# Substitutions in a minibinder against a peptidase C39 domain-containing protein

The surface covered on the target, a peptidase C39 domain-containing protein, centred on a long loop in which an acidic stretch lay between leucines, and extended onto neighbouring helices and strands. A 69-residue minibinder met it with its first and third helices and its C-terminal tail.

Target sequence: MKNPQTRALMIGKYGCLAMCYLYCMGIIPESEGEMIKHISTAMDKGLLDEECTVLNASALLHFFTGKNWHVEKKEIKDISRIKGPTPVRYVYFDEKGKEHGHWVVVEDGKIVFNSISNSVCVKIGKPASARIITLYK

Starting binder sequence: SYDDLSPDDQRVVRRYEAIVRFVDEFGRTDEAARAAKALLERLQAEGRSLREIVEEVYRLLEKFAMDRN

However plausible, all structures and binding effects described here were computed, not measured. Each candidate was made from, and compared with, the working design, meaning the best binder up to that point.

## R21L

The predicted verdict on R21L was an equivalent binder. In the binder's first helix, Arg21 had formed a salt bridge with target Glu50, hydrogen-bonded to the backbone of target Met43 and rested against target Asp44, whereas leucine only grazed this region. Arginine had also lain near target Arg7, so relief of charge repulsion may have offset the losses. The substitution was not kept.

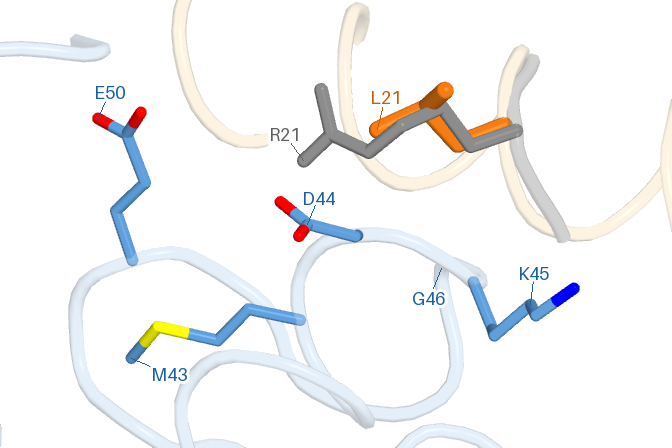
R21L is shown beside target Met43, Asp44, Lys45, Gly46 and Glu50, with the old side chain gray, the new one orange and target residues blue. In every panel, a dashed line is a polar contact in that particular model; some don't hold up in repeat predictions, and the text doesn't count them.

## A65P

In this binder, A65P reduced predicted binding. Ala65, in the binder's tail, had lain against target Ala57, but the proline candidate could not be placed reliably. Proline restricts the backbone and lacks an amide hydrogen, either of which may have disturbed the tail. Alanine was retained.

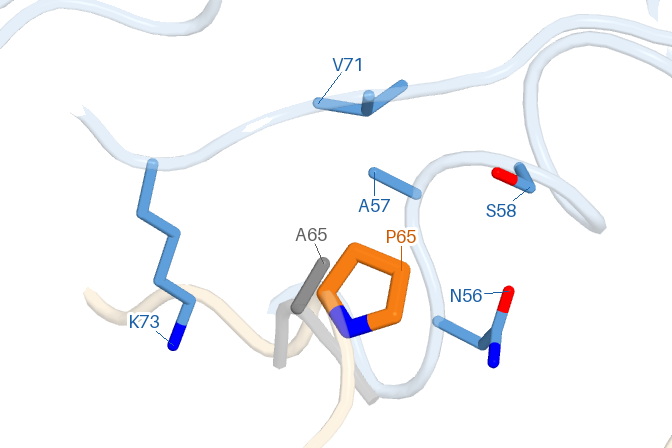
A65P is shown with target Asn56, Ala57, Ser58, Val71 and Lys73.

## M66L

With M66L present, the binder's modelled hold was about the same. Like methionine, leucine at this tail position packed against target Thr53 and Leu55 and made a backbone hydrogen bond to target Lys73, suggesting that either nonpolar side chain sufficed. Binder Asn69 lost a hydrogen bond to the backbone of target Cys52. Methionine stayed.

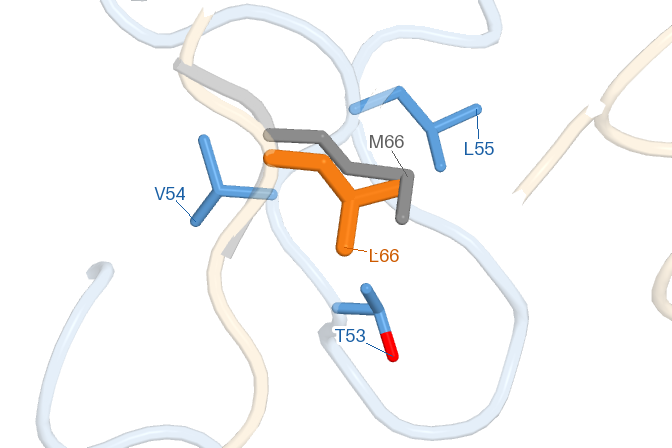
M66L is shown with target Thr53, Val54 and Leu55.

## D30W

The D30W candidate was predicted to be a greatly improved binder. Asp30, in the loop after the binder's first helix, had only brushed target Asn56 and Ala59. Tryptophan lay against target Ser58, Ala59 and His62, and binder Asp67 gained packing with target Val54. The broad indole ring probably covered helical surface that the short, charged aspartate could not use. This became the working design.

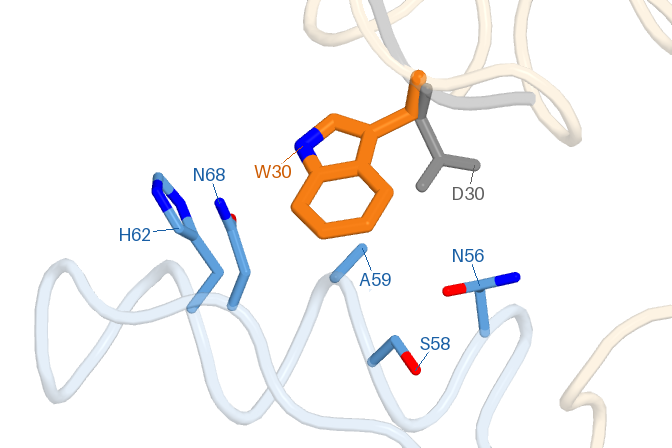
D30W is shown with target Asn56, Ser58, Ala59, His62 and Asn68.

## R11Y

R11Y weakened predicted binding and was discarded. On the binder's first helix, tyrosine packed against target Glu51, as Arg11 had, while binder Asp67 lost its packing with target Val54. Removing a positive charge beside the acidic stretch may explain the decline, although Arg11 formed no salt bridge in the working design.

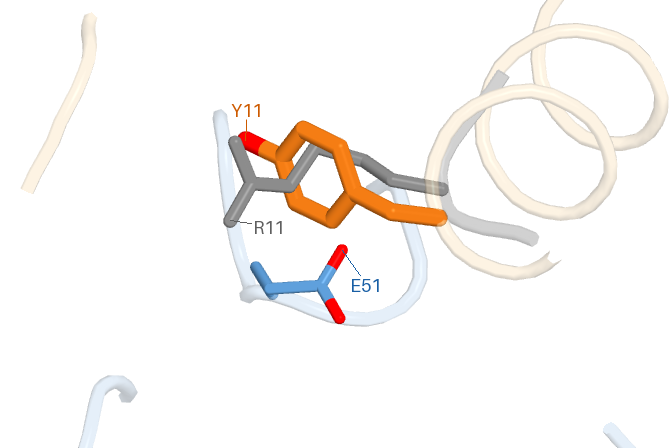
R11Y is shown with target Glu51.

## R15H

With R15H in place, the computed hold loosened. Arg15, on the binder's first helix, had formed salt bridges with target Asp49 and Glu51, which the shorter, mostly neutral histidine scarcely reached. Binder Arg14 switched its salt bridge from target Glu51 to Glu50, and binder Arg21 lost its contacts with target Asp44 and Glu50. Reach and charge both appeared useful, and Arg15 was kept.

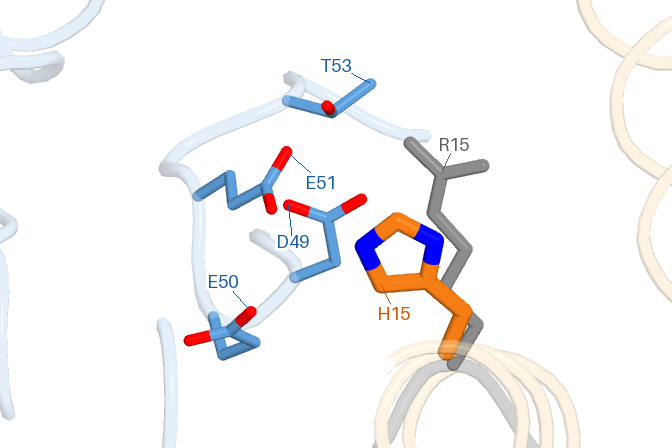
R15H is shown with target Asp49, Glu50, Glu51 and Thr53.

## R21W

For R21W, the prediction was a severely impaired binder. Binder Arg21 had engaged target Met43, Asp44 and Glu50, but no dependable arrangement emerged with tryptophan. Since leucine had been tolerated, the ring's bulk was a likelier cause than the missing charge. The candidate was dropped.

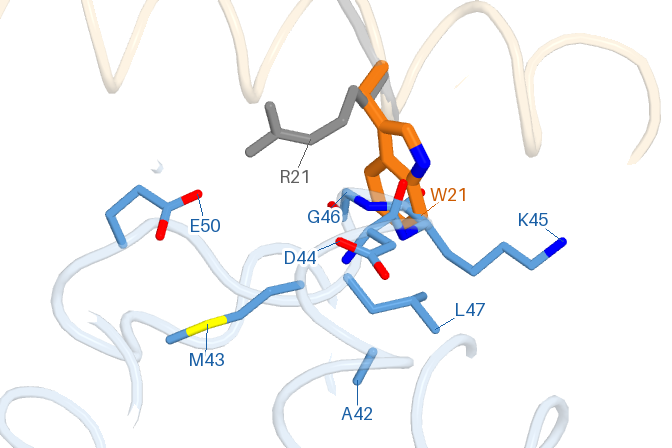
R21W is laid onto the earlier design's pose, with target Ala42 through Leu47 and Glu50.

## F22M

F22M sharply reduced modelled binding and was not kept. From the binder's first helix, Phe22 had rested on target Gly46, Leu55 and Asn56; methionine retained only Gly46. Binder Glu25 and Phe26 also lost packing with target Lys45, and new contacts with target Lys73 and Trp103 did not compensate. A flexible chain apparently could not replace the flat phenyl ring.

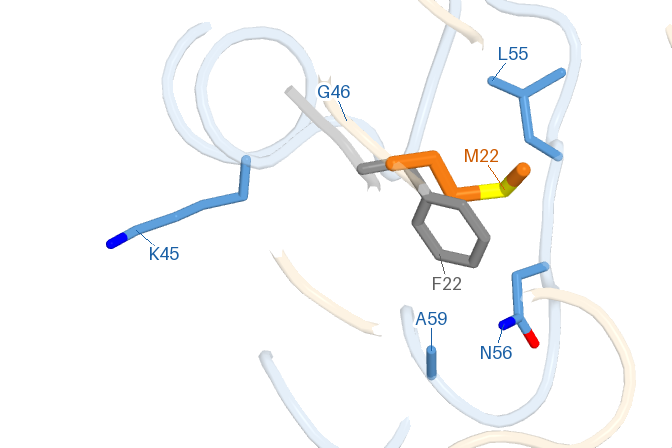
F22M is shown with target Lys45, Gly46, Leu55, Asn56 and Ala59.

## Y58N

When Y58N was present, the expected hold remained similar. Tyr58, on the binder's third helix, had hydrogen-bonded to target Asp49 and packed against target Leu55, whereas asparagine made no persistent contact. The tail also lost hydrogen bonds to target Ala57 and Tyr14. However, binder Arg15 gained packing with target Asp49 and Thr53 and a hydrogen bond to the latter, which may have compensated. Tyrosine stayed.

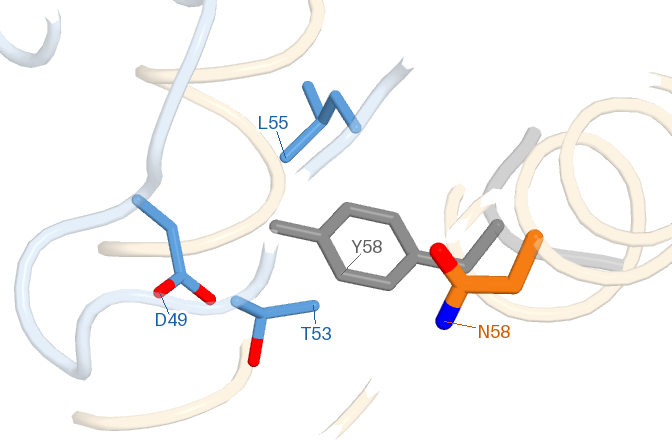
Y58N is shown with target Asp49, Thr53 and Leu55.

## R11N

The computed verdict on R11N was an impaired binder. Asparagine replaced arginine's packing against target Glu51 with a hydrogen bond, and binder Asp67 again lost packing with target Val54. Both neutral replacements had thus touched Glu51 yet fared worse, consistent with a preference for positive charge. Arg11 was retained.

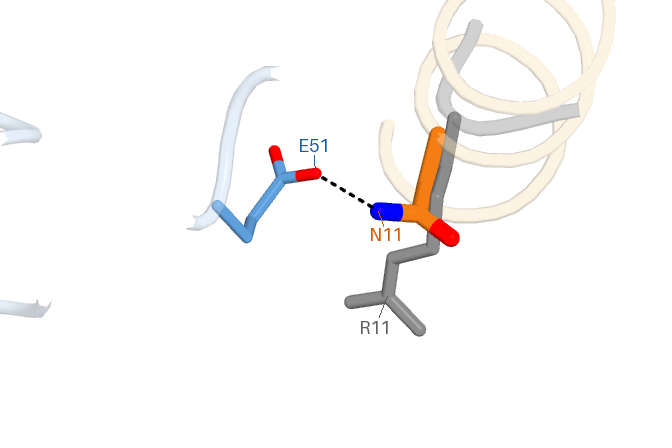
R11N is shown with target Glu51.

## Y58F

Y58F greatly reduced predicted binding and was rejected. Lacking the hydroxyl, the ring lost its hydrogen bond to target Asp49, and it no longer packed against target Leu55. Binder Asp67 lost a hydrogen bond to target Tyr21 and packing with target Val54. The hydroxyl alone could not explain this, since asparagine had been tolerated, but the possible compensation by binder Arg15 was absent here.

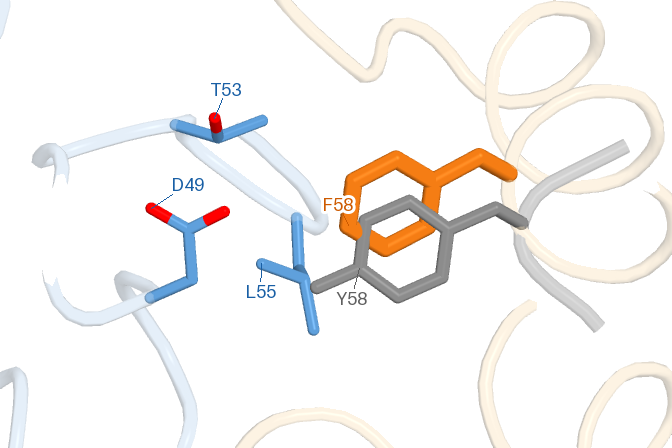
Y58F is shown with target Asp49, Thr53 and Leu55.

## F22I

With F22I, the modelled hold loosened drastically. Binder Phe22 had covered target Gly46, Leu55 and Asn56, whereas the isoleucine candidate's position on the target was uncertain. Together with the methionine result, this suggested that hydrophobicity without the ring's shape was insufficient. Phenylalanine stayed.

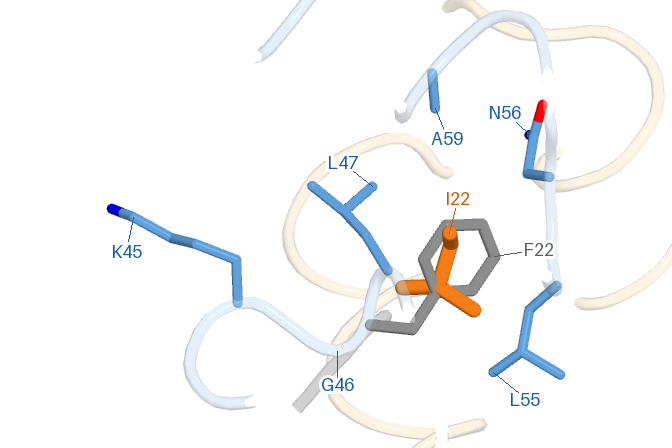
F22I is shown with target Lys45, Gly46, Leu47, Leu55, Asn56 and Ala59.

## F26Y

The F26Y candidate was predicted to be an improved binder and became the working design. Late in the binder's first helix, tyrosine lay against target Lys45 and Leu47, just as phenylalanine had. Binder Phe22 gained packing with target Leu47, while binder Tyr58 lost it with target Leu55. The added hydroxyl had no evident partner, so the contacts did not clearly explain the gain.

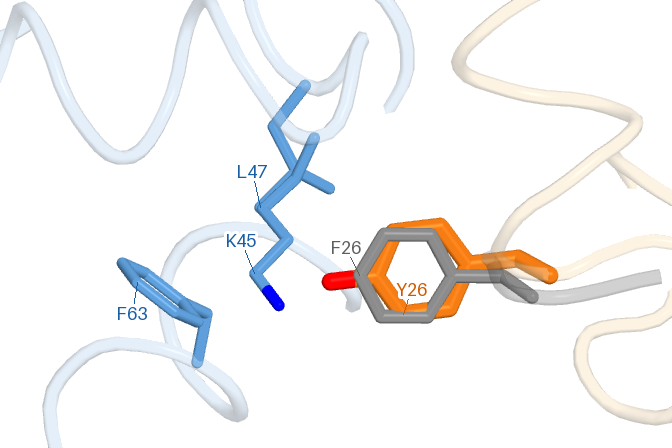
F26Y is shown with target Lys45, Leu47 and Phe63.

## N69L

In this binder, N69L severely weakened computed binding. The binder's terminal Asn69 had packed against target Tyr14 and hydrogen-bonded to its backbone, but leucine found no lasting contact. Binder Arg21 also lost its salt bridge to target Glu50. The polar amide probably secured the tail's end in a way that a hydrocarbon could not, and asparagine was kept.

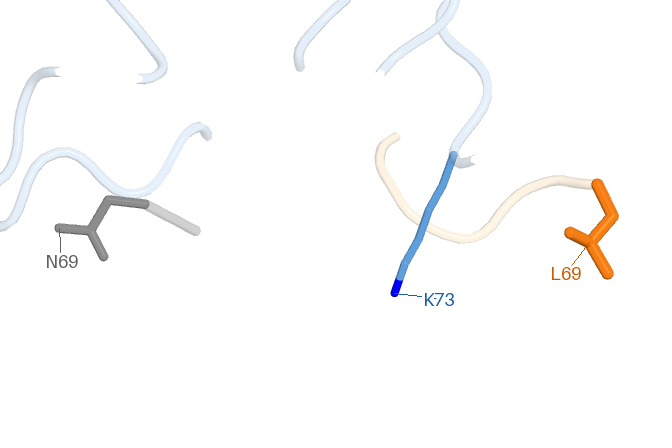
N69L is shown with target Lys73, the old binder laid onto the new pose.

## R15Y

Once R15Y was introduced, the predicted hold was far looser. Tyrosine packed against target Asp49 and Glu51 and hydrogen-bonded to the latter, but arginine's salt bridge to Asp49 was gone. As with histidine, binder Arg14 replaced binder Arg21 as the partner of target Glu50. Neutral contacts seemed a poor exchange for charge pairing, and the candidate was discarded.

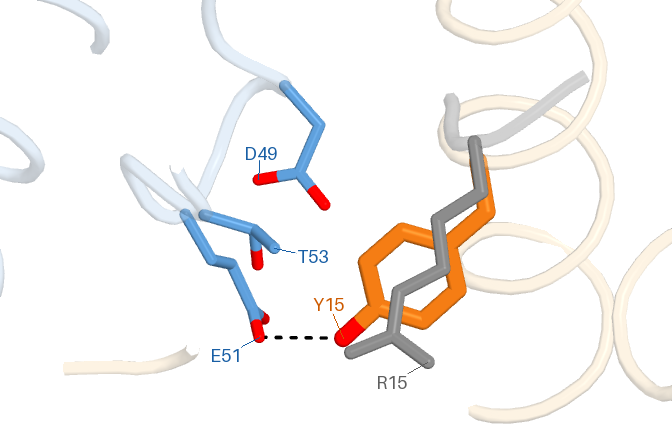
R15Y is shown with target Asp49, Glu51 and Thr53.

## F22W

The modelled verdict on F22W was a greatly impaired binder. Tryptophan preserved phenylalanine's contacts with target Gly46, Leu47, Leu55 and Asn56 and added target Ala59, so lost contacts did not explain the result. The larger ring may have fitted poorly in a site suited to phenylalanine, which was retained.

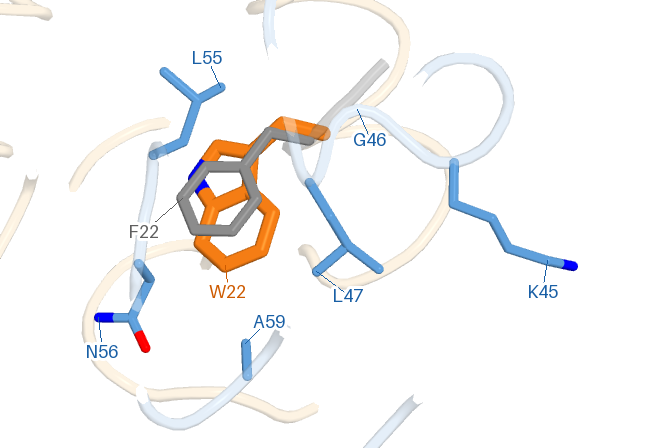
F22W is shown with target Lys45, Gly46, Leu47, Leu55, Asn56 and Ala59.

## A65N

A65N boosted predicted binding and was carried forward. In the working design, binder Ala65 had shared a main-chain hydrogen bond with target Ala57. Asparagine kept it, packed against target Asn56 and Ala57, and hydrogen-bonded to target Ser58. It probably helped by adding a polar contact while preserving a backbone arrangement that proline may have disrupted.

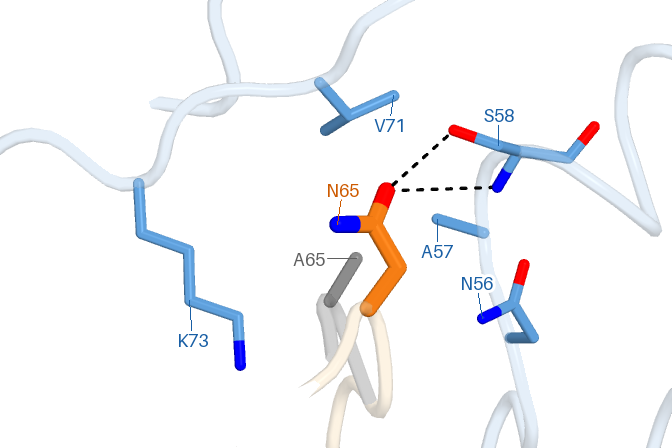
A65N is shown with target Asn56, Ala57, Ser58, Val71 and Lys73.

## D67S

With D67S present, the expected hold slackened. Asp67, in the binder's tail, had formed a salt bridge with target Arg131, hydrogen-bonded to target Tyr21 and packed against target Leu17, Val54 and Arg131. Serine kept only the main-chain bond to target Val54 and offered Arg131 a hydrogen bond, probably a weaker link than the carboxylate's. Aspartate stayed.

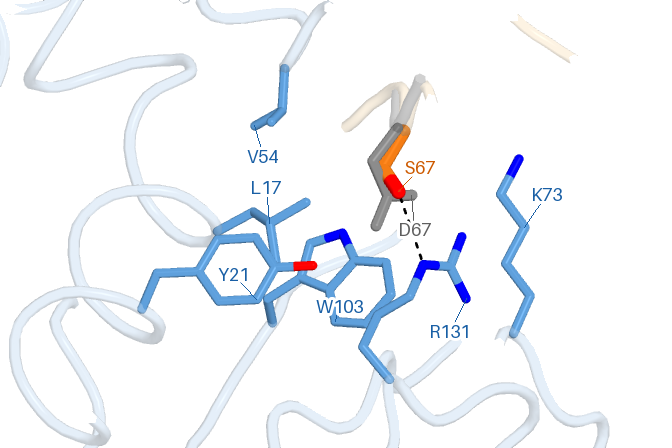
D67S is shown with target Leu17, Tyr21, Val54, Lys73, Trp103 and Arg131.

## Y26F

The reversion Y26F was predicted to give an equivalent binder. Either ring rested on target Lys45 and Leu47. Tyrosine's earlier advantage was therefore not reproduced with binder Asn65 present, and may have depended on context. The working design kept Tyr26.

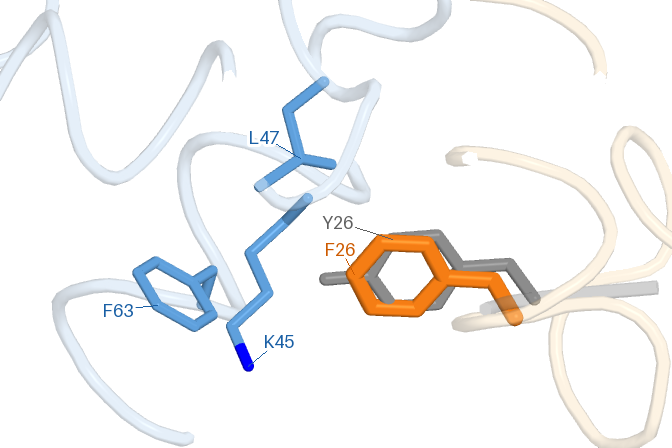
Y26F is shown with target Lys45, Leu47 and Phe63.

## D30W+F26Y+A65N

The best design overall carried D30W+F26Y+A65N. It was predicted to bind far better than the starting design, with a confidently modelled interface.

Final binder sequence: SYDDLSPDDQRVVRRYEAIVRFVDEYGRTWEAARAAKALLERLQAEGRSLREIVEEVYRLLEKFNMDRN

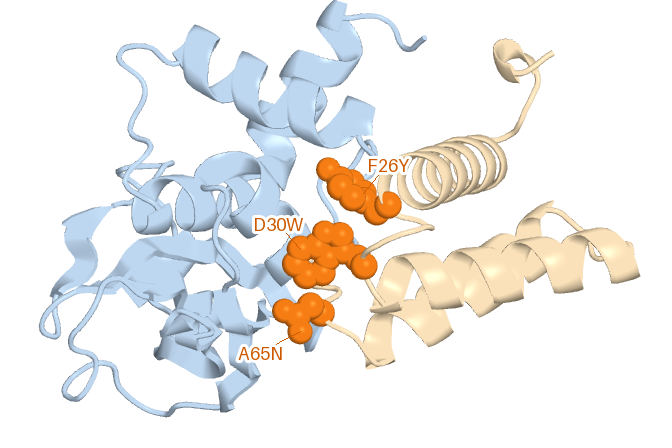
The final complex is shown with the target pale blue, the binder pale orange and the side chains that differ from the start as orange spheres.

The predictions favored arginine at binder positions 11 and 15, facing the target's acidic Asp49 to Glu51, and specifically phenylalanine at 22, over target Gly46, Leu55 and Asn56. Tryptophan at binder position 30, against target Ser58, Ala59 and His62, gave the largest gain. In the binder's tail, they favored Asn65 and Asn69 for hydrogen bonding and Asp67 opposite target Arg131. There was latitude in the binder for arginine or leucine at 21, tyrosine or asparagine at 58, methionine or leucine at 66 and, in the final context, tyrosine or phenylalanine at 26. The predictions argued against neutral replacements at 11, 15 or 67, tryptophan at 21, reshaping the side chain at 22, phenylalanine at 58, proline at 65 and leucine at 69.